# Side-chain changes in a minibinder against archease

The target is archease from Candidatus Thermoplasmatota.

Target sequence: MGMRPRYKILEHTADVGIEVEEEGLERALETAVLAMFDLMLDLEKVEPKEERVVEVGGEDLGDLVVSLLEEFLFLLDTEGFVPREVRVLELSLDPPRVRVMARGERADPRRHGIHLEVKAVTRHMLEVDPRGRLRILFDV

Starting minibinder: PTLAERIAALEASLNEQLRPTRIGYFQALWKSDGGDEETERIYQDFLAKVKPIMEDFARKLAAILQ

In silico complex, binder last:
């Protein structure tokens, strides 16, 4: 189903960001990945055709969140992959590590309505609550 | 420069190459009529441009970490 992720858009100076509130950290991570892409394109137009498995670690939860989002930006830059669905397969808090499965497809700028570039995930004003609240700013 | 500074500079150089390469790929797709064969050719050209960028990054990183 083409459900859109639940998040609030943040605008602060020249930056754009998201605020995510979910039931638990796993859901929040899933939503954060999808929200980042929903800023860039029409996420509902992406089809879940191809699978990717992503595993990242971090020094703490904030670093883990940034690393996960950056890994998806890396997939876009090296493979043209855009996720439609994200599911956490494994999450560890000590040490911080997450493994996710994503289903999506190759980016199609016209069909997907690509309209915003996220250059980087920032740590500026980063907030990560393990109960499922995230606040993340992007360099656009 | 410190090890960390050398790695950060290498990552910045990587991003300076990857981002325009992906933008070029998107531009080629915008110009295409969307035929399956042309779309696949454009994608393979994109991958072919990414590959040497990633190989160069890997070599330089390995040299820094020795």
């Amino acid at each position: 189903m083409g459900m859109r992720p639940r998040y609030k858009i943040l605008e602060h100076t020249a930056d754009v960001g998201i605020e995510v509130e979910e039931e638990g950290l796993e859901r929040a991570l899933e939503t954060a990945v999808l929200a980042m892409f929903d800023l860039m394109l029409d996420l509902e137009k992406v089809e879940p055709k191809e699978e990717r498995v992503v595993e990242v670690g971090g020094e703490d939860l904030g670093d883990l969140v940034v690393s996960l989002l950056e890994e998806f930006l890396f997939l876009l830059d090296t493979e043209g992959f855009v996720p439609r669905e994200v599911r956490v397969l494994e999450l560890s808090l000590d040490p911080p590590r997450v493994r996710v499965m994503a289903r999506g497809e190759r980016a199609d700028p016209r069909r997907h309505g690509i309209h915003l570039e996220v250059k980087a995930v920032t740590r500026h004003m980063l907030e990560v609550d393990p109960r499922g609240r995230l606040r993340i700013l992007f360099d656009v | 420069p410190t090890l960390a500074e050398r790695i950060a500079a290498l990552e910045a150089s990587l991003n300076e190459q990857l981002r325009p390469t992906r933008i070029g790929y998107f531009q080629a797709l915008w110009k295409s009529d969307g035929g399956d064969e042309e779309t696949e050719r454009i994608y393979q050209d994109f991958l072919a441009k990414v590959k040497p960028i990633m190989e160069d990054f890997a070599r330089k990183l390995a040299a820094i970490l020795q």

All structures and binding effects here were computed rather than measured, so however plausible, they remain predictions.

## Around the target's P109, E117 and T78

W30Q+E40Q was computed to be strongly unfavorable. In binder helix 1, W30 had rested against target P109 and R110, with a backbone hydrogen bond to R110. In helix 2, E40 had formed a salt bridge with target R106, which neutral glutamine cannot do. The variant had no reliable binding geometry, and the two effects could not be separated. The starting design remained the parent, the best design so far and the base for the next variant.

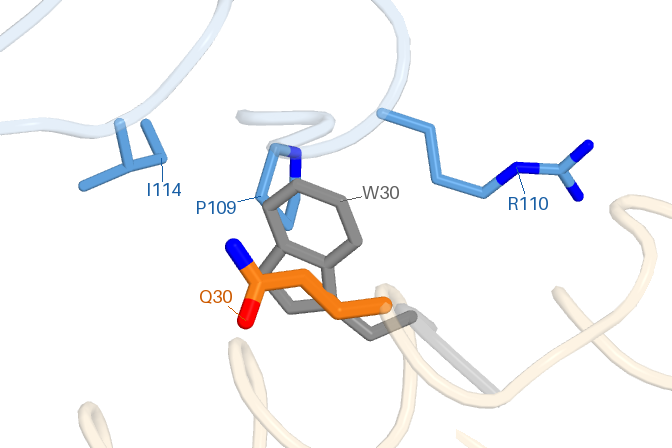
W30Q near target P109, R110 and I114, with the old side chain gray, the new one orange and target residues blue. Dashes in these pictures mark polar contacts in a single prediction; the text counts only contacts that most of the models share.

With R19Y+L29I+V50H, predicted affinity fell sharply. Binder R19 had lain against target E117, L29 against P109, and V50, in helix 2, against T78. Bulkier rings at 19 and 50 or a β-branched residue at 29 might each have disturbed the fit, but the complex was too uncertain to tell.

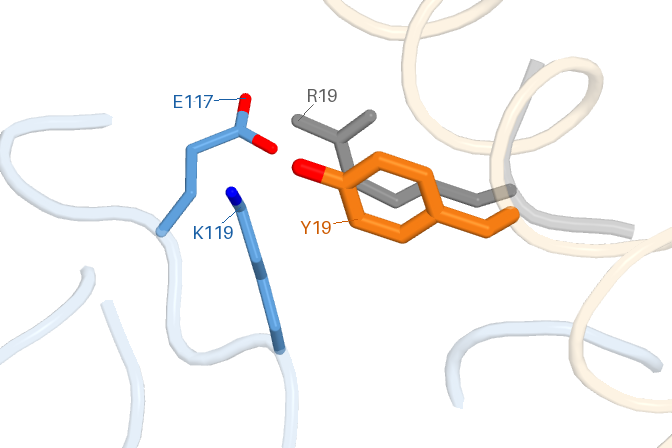
R19Y beside target E117 and K119.

V50E alone was expected to reduce affinity greatly, and it gave no dependable complex. Valine had offered target T78 a small nonpolar surface. Glutamate probably suited this spot poorly because its charge would be partly buried close to the target's acidic D77 and E79.

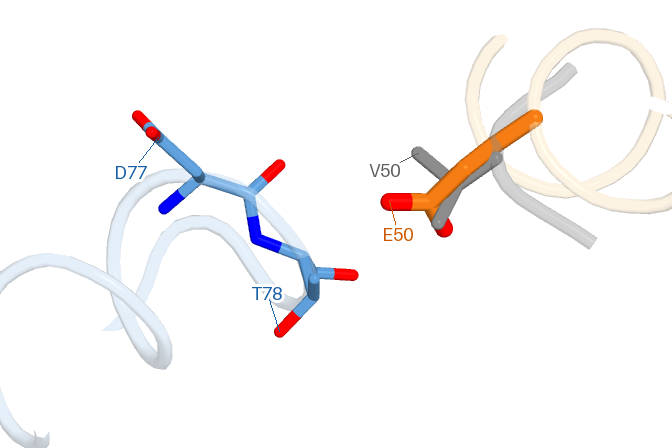
V50E, laid onto the parent's pose, near target D77 and T78.

L47F was also computed to be highly unfavorable. Binder L47, in helix 2, had only grazed target T78, so lost contact hardly explained the result. The larger ring may have crowded the interface or the binder's own helices, though no trustworthy pose was available to check.

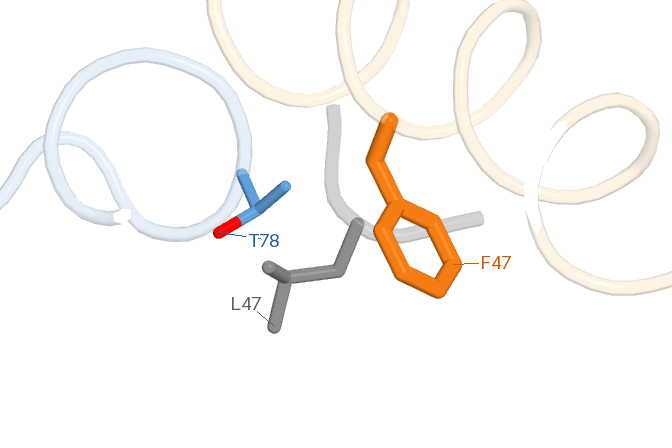
L47F next to target T78.

## Helix 1 along the target's A107–I114 loop

Predicted affinity dropped steeply for R19H+F26L+L29M. Binder F26 had spanned target A107, P109 and I114, whereas leucine reached only P109, and H19 kept little of arginine's contact with target E117. M29 added target D108 to its P109 contact, binder Y25 met target A107 and hydrogen-bonded to its backbone, and binder Y43 settled against target E79. These gains evidently did not compensate. Poorer coverage of the nonpolar loop patch was a plausible cause, although it was not isolated.

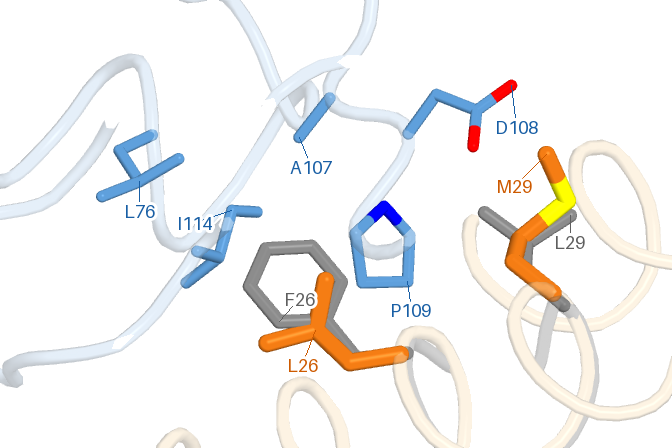
F26L and L29M with target L76, A107, D108, P109 and I114.

F26A+V50N was likewise expected to reduce affinity by a wide margin. Binder A26 scarcely reached target P109, and N50 traded valine's packing for a hydrogen bond to the backbone of target T78. Binder Y25 gained a hydrogen bond to the target's A107 backbone, L29 met R110 and M54 met T78, while W30 lost its backbone bond to R110. Either change could have been responsible, but new polar contacts seemed a poor substitute for nonpolar packing. The starting design was still the parent.

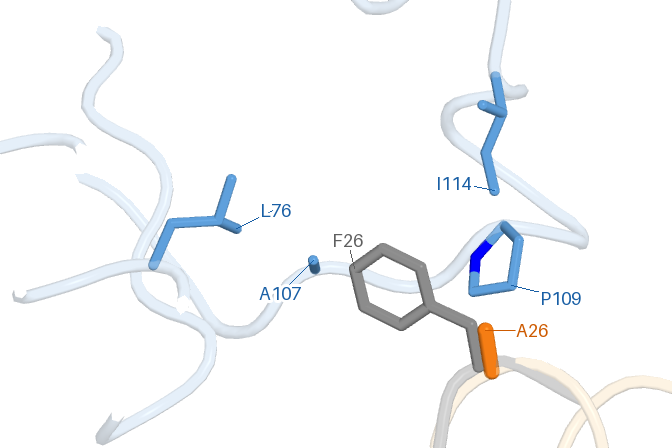
F26A facing target L76, A107, P109 and I114.

## From the target's K119 across to R106

Predicted affinity rose with E11K+R19V, which became the new parent. Position 11, in binder helix 1, had no lasting target contact as either residue. V19 gave up the contact with target E117 and only brushed D77 and K119. Meanwhile, binder N15 gained a hydrogen bond to the backbone of target K119, and binder Y43 closed against target E79. A small shift in fit or the altered surface charge may have helped, but neither change could be credited alone.

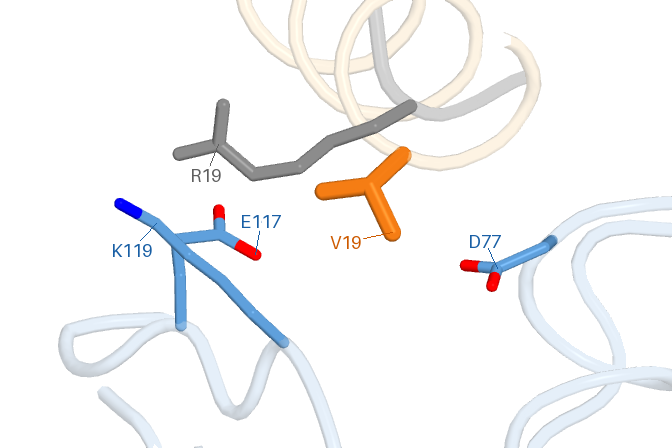
R19V among target D77, E117 and K119.

E40L was computed to be very unfavorable, and the binder could no longer be placed reliably. Leucine removed the salt bridge to target R106 and put a hydrocarbon beside that positive charge. This single change suggested that the ion pair mattered, which could also account for the earlier variant containing E40Q.

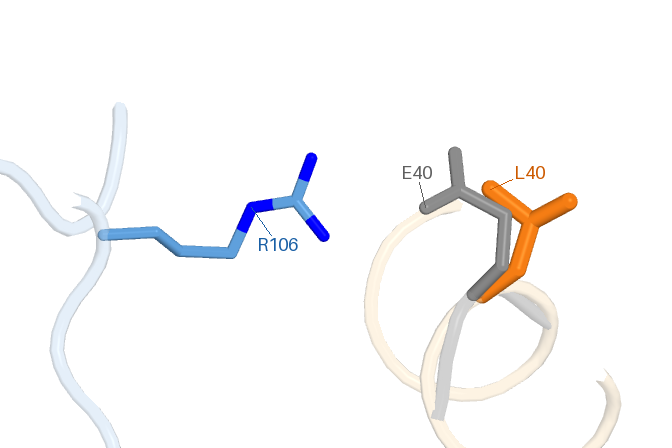
E40L, laid onto the parent's pose, opposite target R106.

For F46L, predicted affinity fell a long way. F46, in binder helix 2, had covered target T78 and E79. Leucine is also hydrophobic, so the ring's size and flat face probably mattered, though the variant's pose was too doubtful to show what was lost.

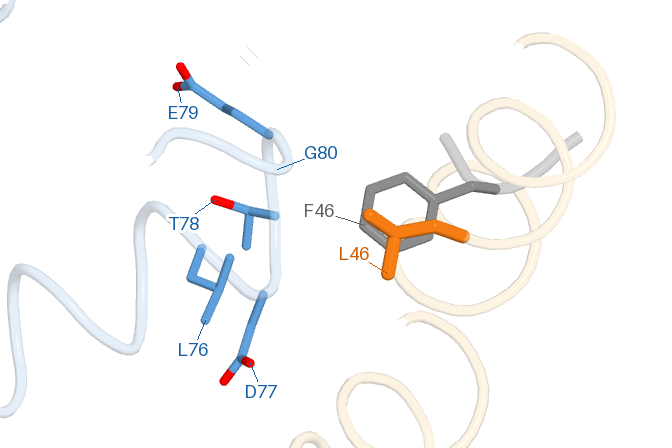
F46L against the target's L76–G80 stretch.

R22S+Y25W+M54I was expected to reduce affinity severely. R22, in binder helix 1, had lain along target L76 and D77 and formed salt bridges with D77 and E117, a span far beyond serine's reach. Binder Y25 had only skimmed target R106 and A107, and M54, in helix 2, had leaned on target F74. Losing the arginine was the likeliest problem, but with three changes and no settled complex, that remained an inference.

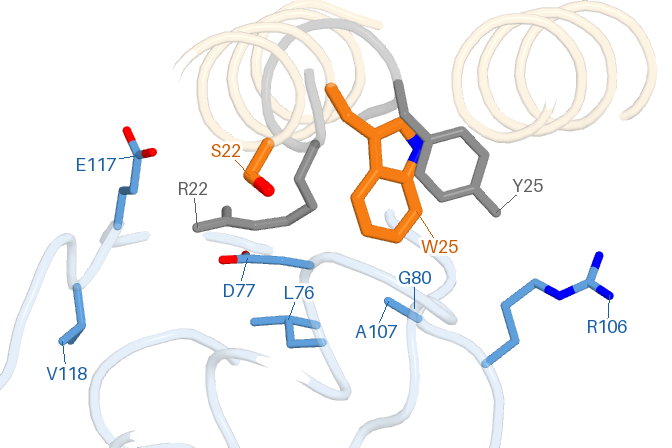
R22S and Y25W with target L76, D77, G80, R106, A107, E117 and V118.

## The rim near the target's R110, A107 and K119

W30E was computed to be favorable and was carried forward. Tryptophan had touched target P109 and R110, while glutamate kept only P109, so the contacts did not explain the gain. An acid may suit this basic stretch of the target, although no salt bridge appeared. The indole was evidently dispensable, which pointed further toward E40Q as the trouble in the first variant.

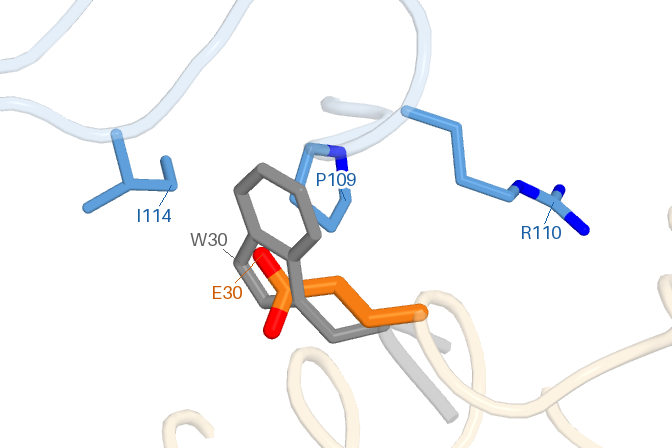
W30E beside target P109, R110 and I114.

V19R+Y25W+T39D left predicted affinity about level, so the parent stayed. Binder R19 lay against target K119, as valine did in this parent. W25 turned tyrosine's glancing contact into packing against target G80, R106 and A107. In helix 2, D39 replaced threonine's hydrogen bond to target R110 with a salt bridge, while binder N15 lost its bond to the target's K119 backbone. Gains and losses may have cancelled.

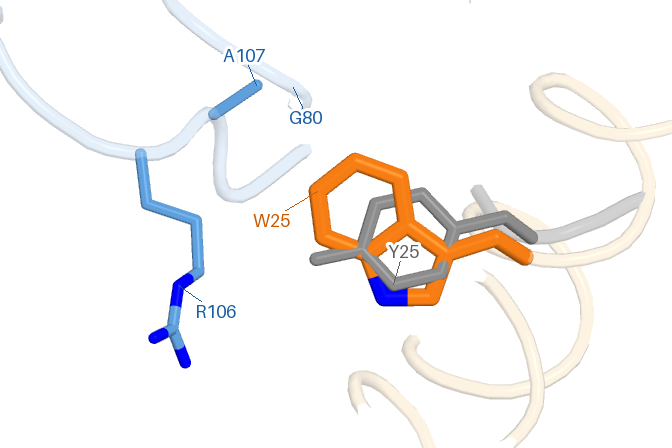
Y25W over target G80, R106 and A107.

V19R+P20N+Y25W was expected to enhance affinity, and it became the parent. Binder W25 again covered target G80, R106 and A107, and N15 again lost its hydrogen bond. This time, however, binder R19 both lay against target K119 and hydrogen-bonded to its backbone. Position 20 made no persistent target contact before or after, but removing a proline from helix 1 may have eased the helix geometry. Because this variant differed from the previous one at both 20 and 39, the gain could not be assigned to P20N alone.

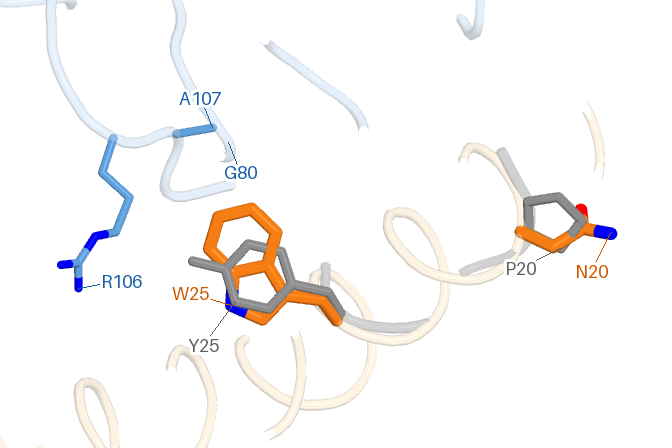
Y25W and P20N, shown with target G80, R106 and A107.

## Around the target's D77, R110 and F74

Predicted affinity plunged with R19D+R22A+E40I, and no credible complex emerged. The changes removed the side chains behind binder R19's bond to the target's K119 backbone, R22's salt bridges to target D77 and E117, and E40's bridge to target R106. D19 also brought a negative charge toward an acidic patch. Given the E40L result, losing E40 might have been enough by itself.

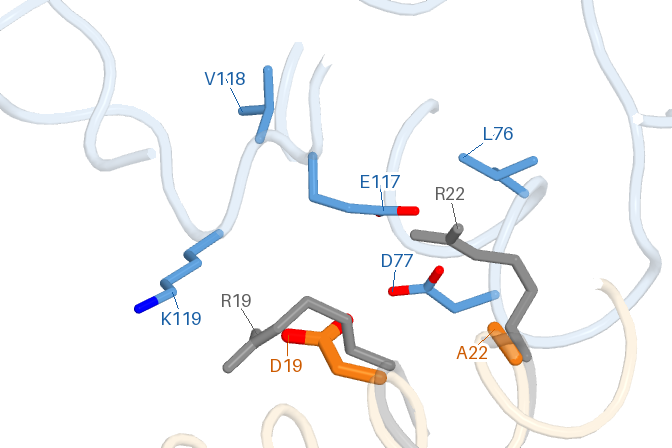
R22A and R19D, laid onto the parent's pose, near target L76, D77, E117, V118 and K119.

T39A was computed to be roughly neutral and was not kept. Binder A39 lost threonine's hydrogen bond to target R110, and binder L29 no longer lay against that arginine, but binder E30 and S32 gained backbone hydrogen bonds to it. The flexible R110 apparently could take alternative partners.

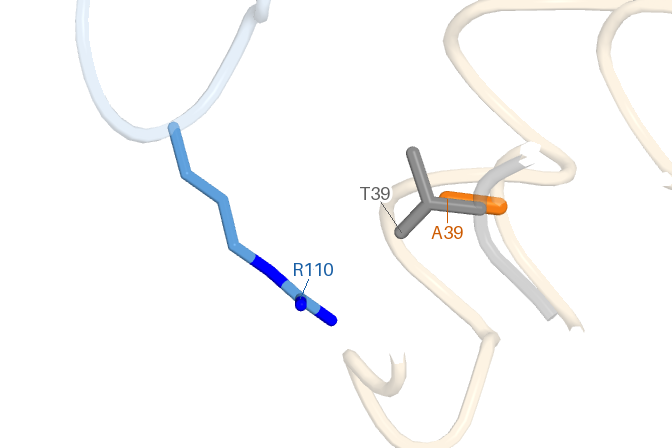
T39A near target R110.

L18A+R19M+I23E, all in helix 1, was expected to reduce affinity, and the parent stood. Binder L18 had nestled against target F74 and T78, whereas alanine met D77 instead, with binder L14 now touching F74. M19 still lay against target K119 but lost the hydrogen bond. E23 kept isoleucine's contact with target E117 while placing like charges close together. Binder L29 also lost contact with target R110, and E30 with P109. Weaker packing and charge repulsion could both have contributed.

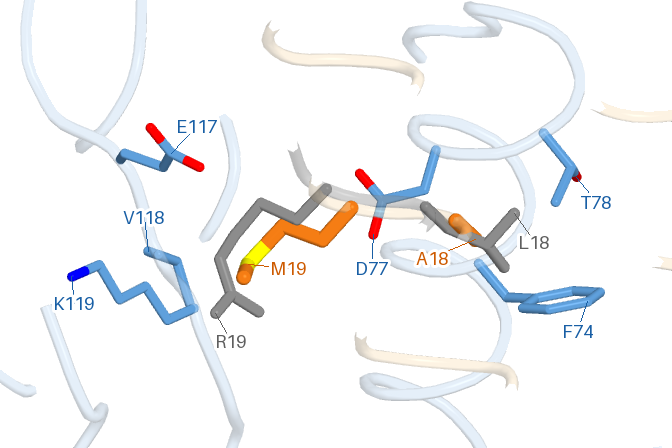
R19M and L18A with target F74, D77, T78, E117, V118 and K119.

## The whole interface

The best design carried E11K+P20N+Y25W+W30E, with position 19 back at arginine. Its predicted affinity was far above that of the start, and its interface was modelled with confidence.

Final minibinder: PTLAERIAALKASLNEQLRNTRIGWFQALEKSDGGDEETERIYQDFLAKVKPIMEDFARKLAAILQ

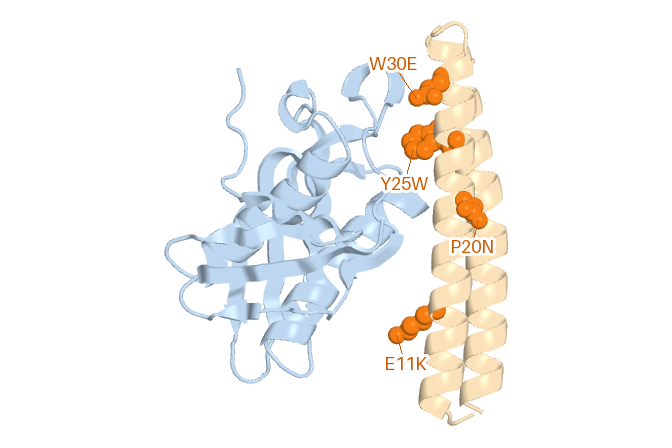
The final complex, with the target pale blue, the binder pale orange and side chains that differ from the start as orange spheres.

The predictions favored a binder that covered the target's F74–E79 stretch with well-fitted nonpolar side chains: L18, F46, V50 and M54, with Y43 hydrogen-bonding to the backbone of target E79. Along the neighboring target loop, they favored aromatic F26 and W25, supported by L29. Binder E40 supplied an acid for target R106, and R22 a long cation for target D77 and E117. Evidence was firmest for E40, F46, L47 and V50, each changed alone, while support for L18, R22, W25, F26 and M54 came from combined changes.

The rim was more forgiving. Binder position 30 was computed to prefer glutamate over tryptophan, position 39 tolerated alanine, and both valine and arginine at 19 appeared in improved designs. The predictions argued against removing the acid at 40, putting polar residues at 50, shrinking F46 or enlarging L47. Less certainly, they disfavored trimming L18, R22 or F26, or placing an acid beside target E117.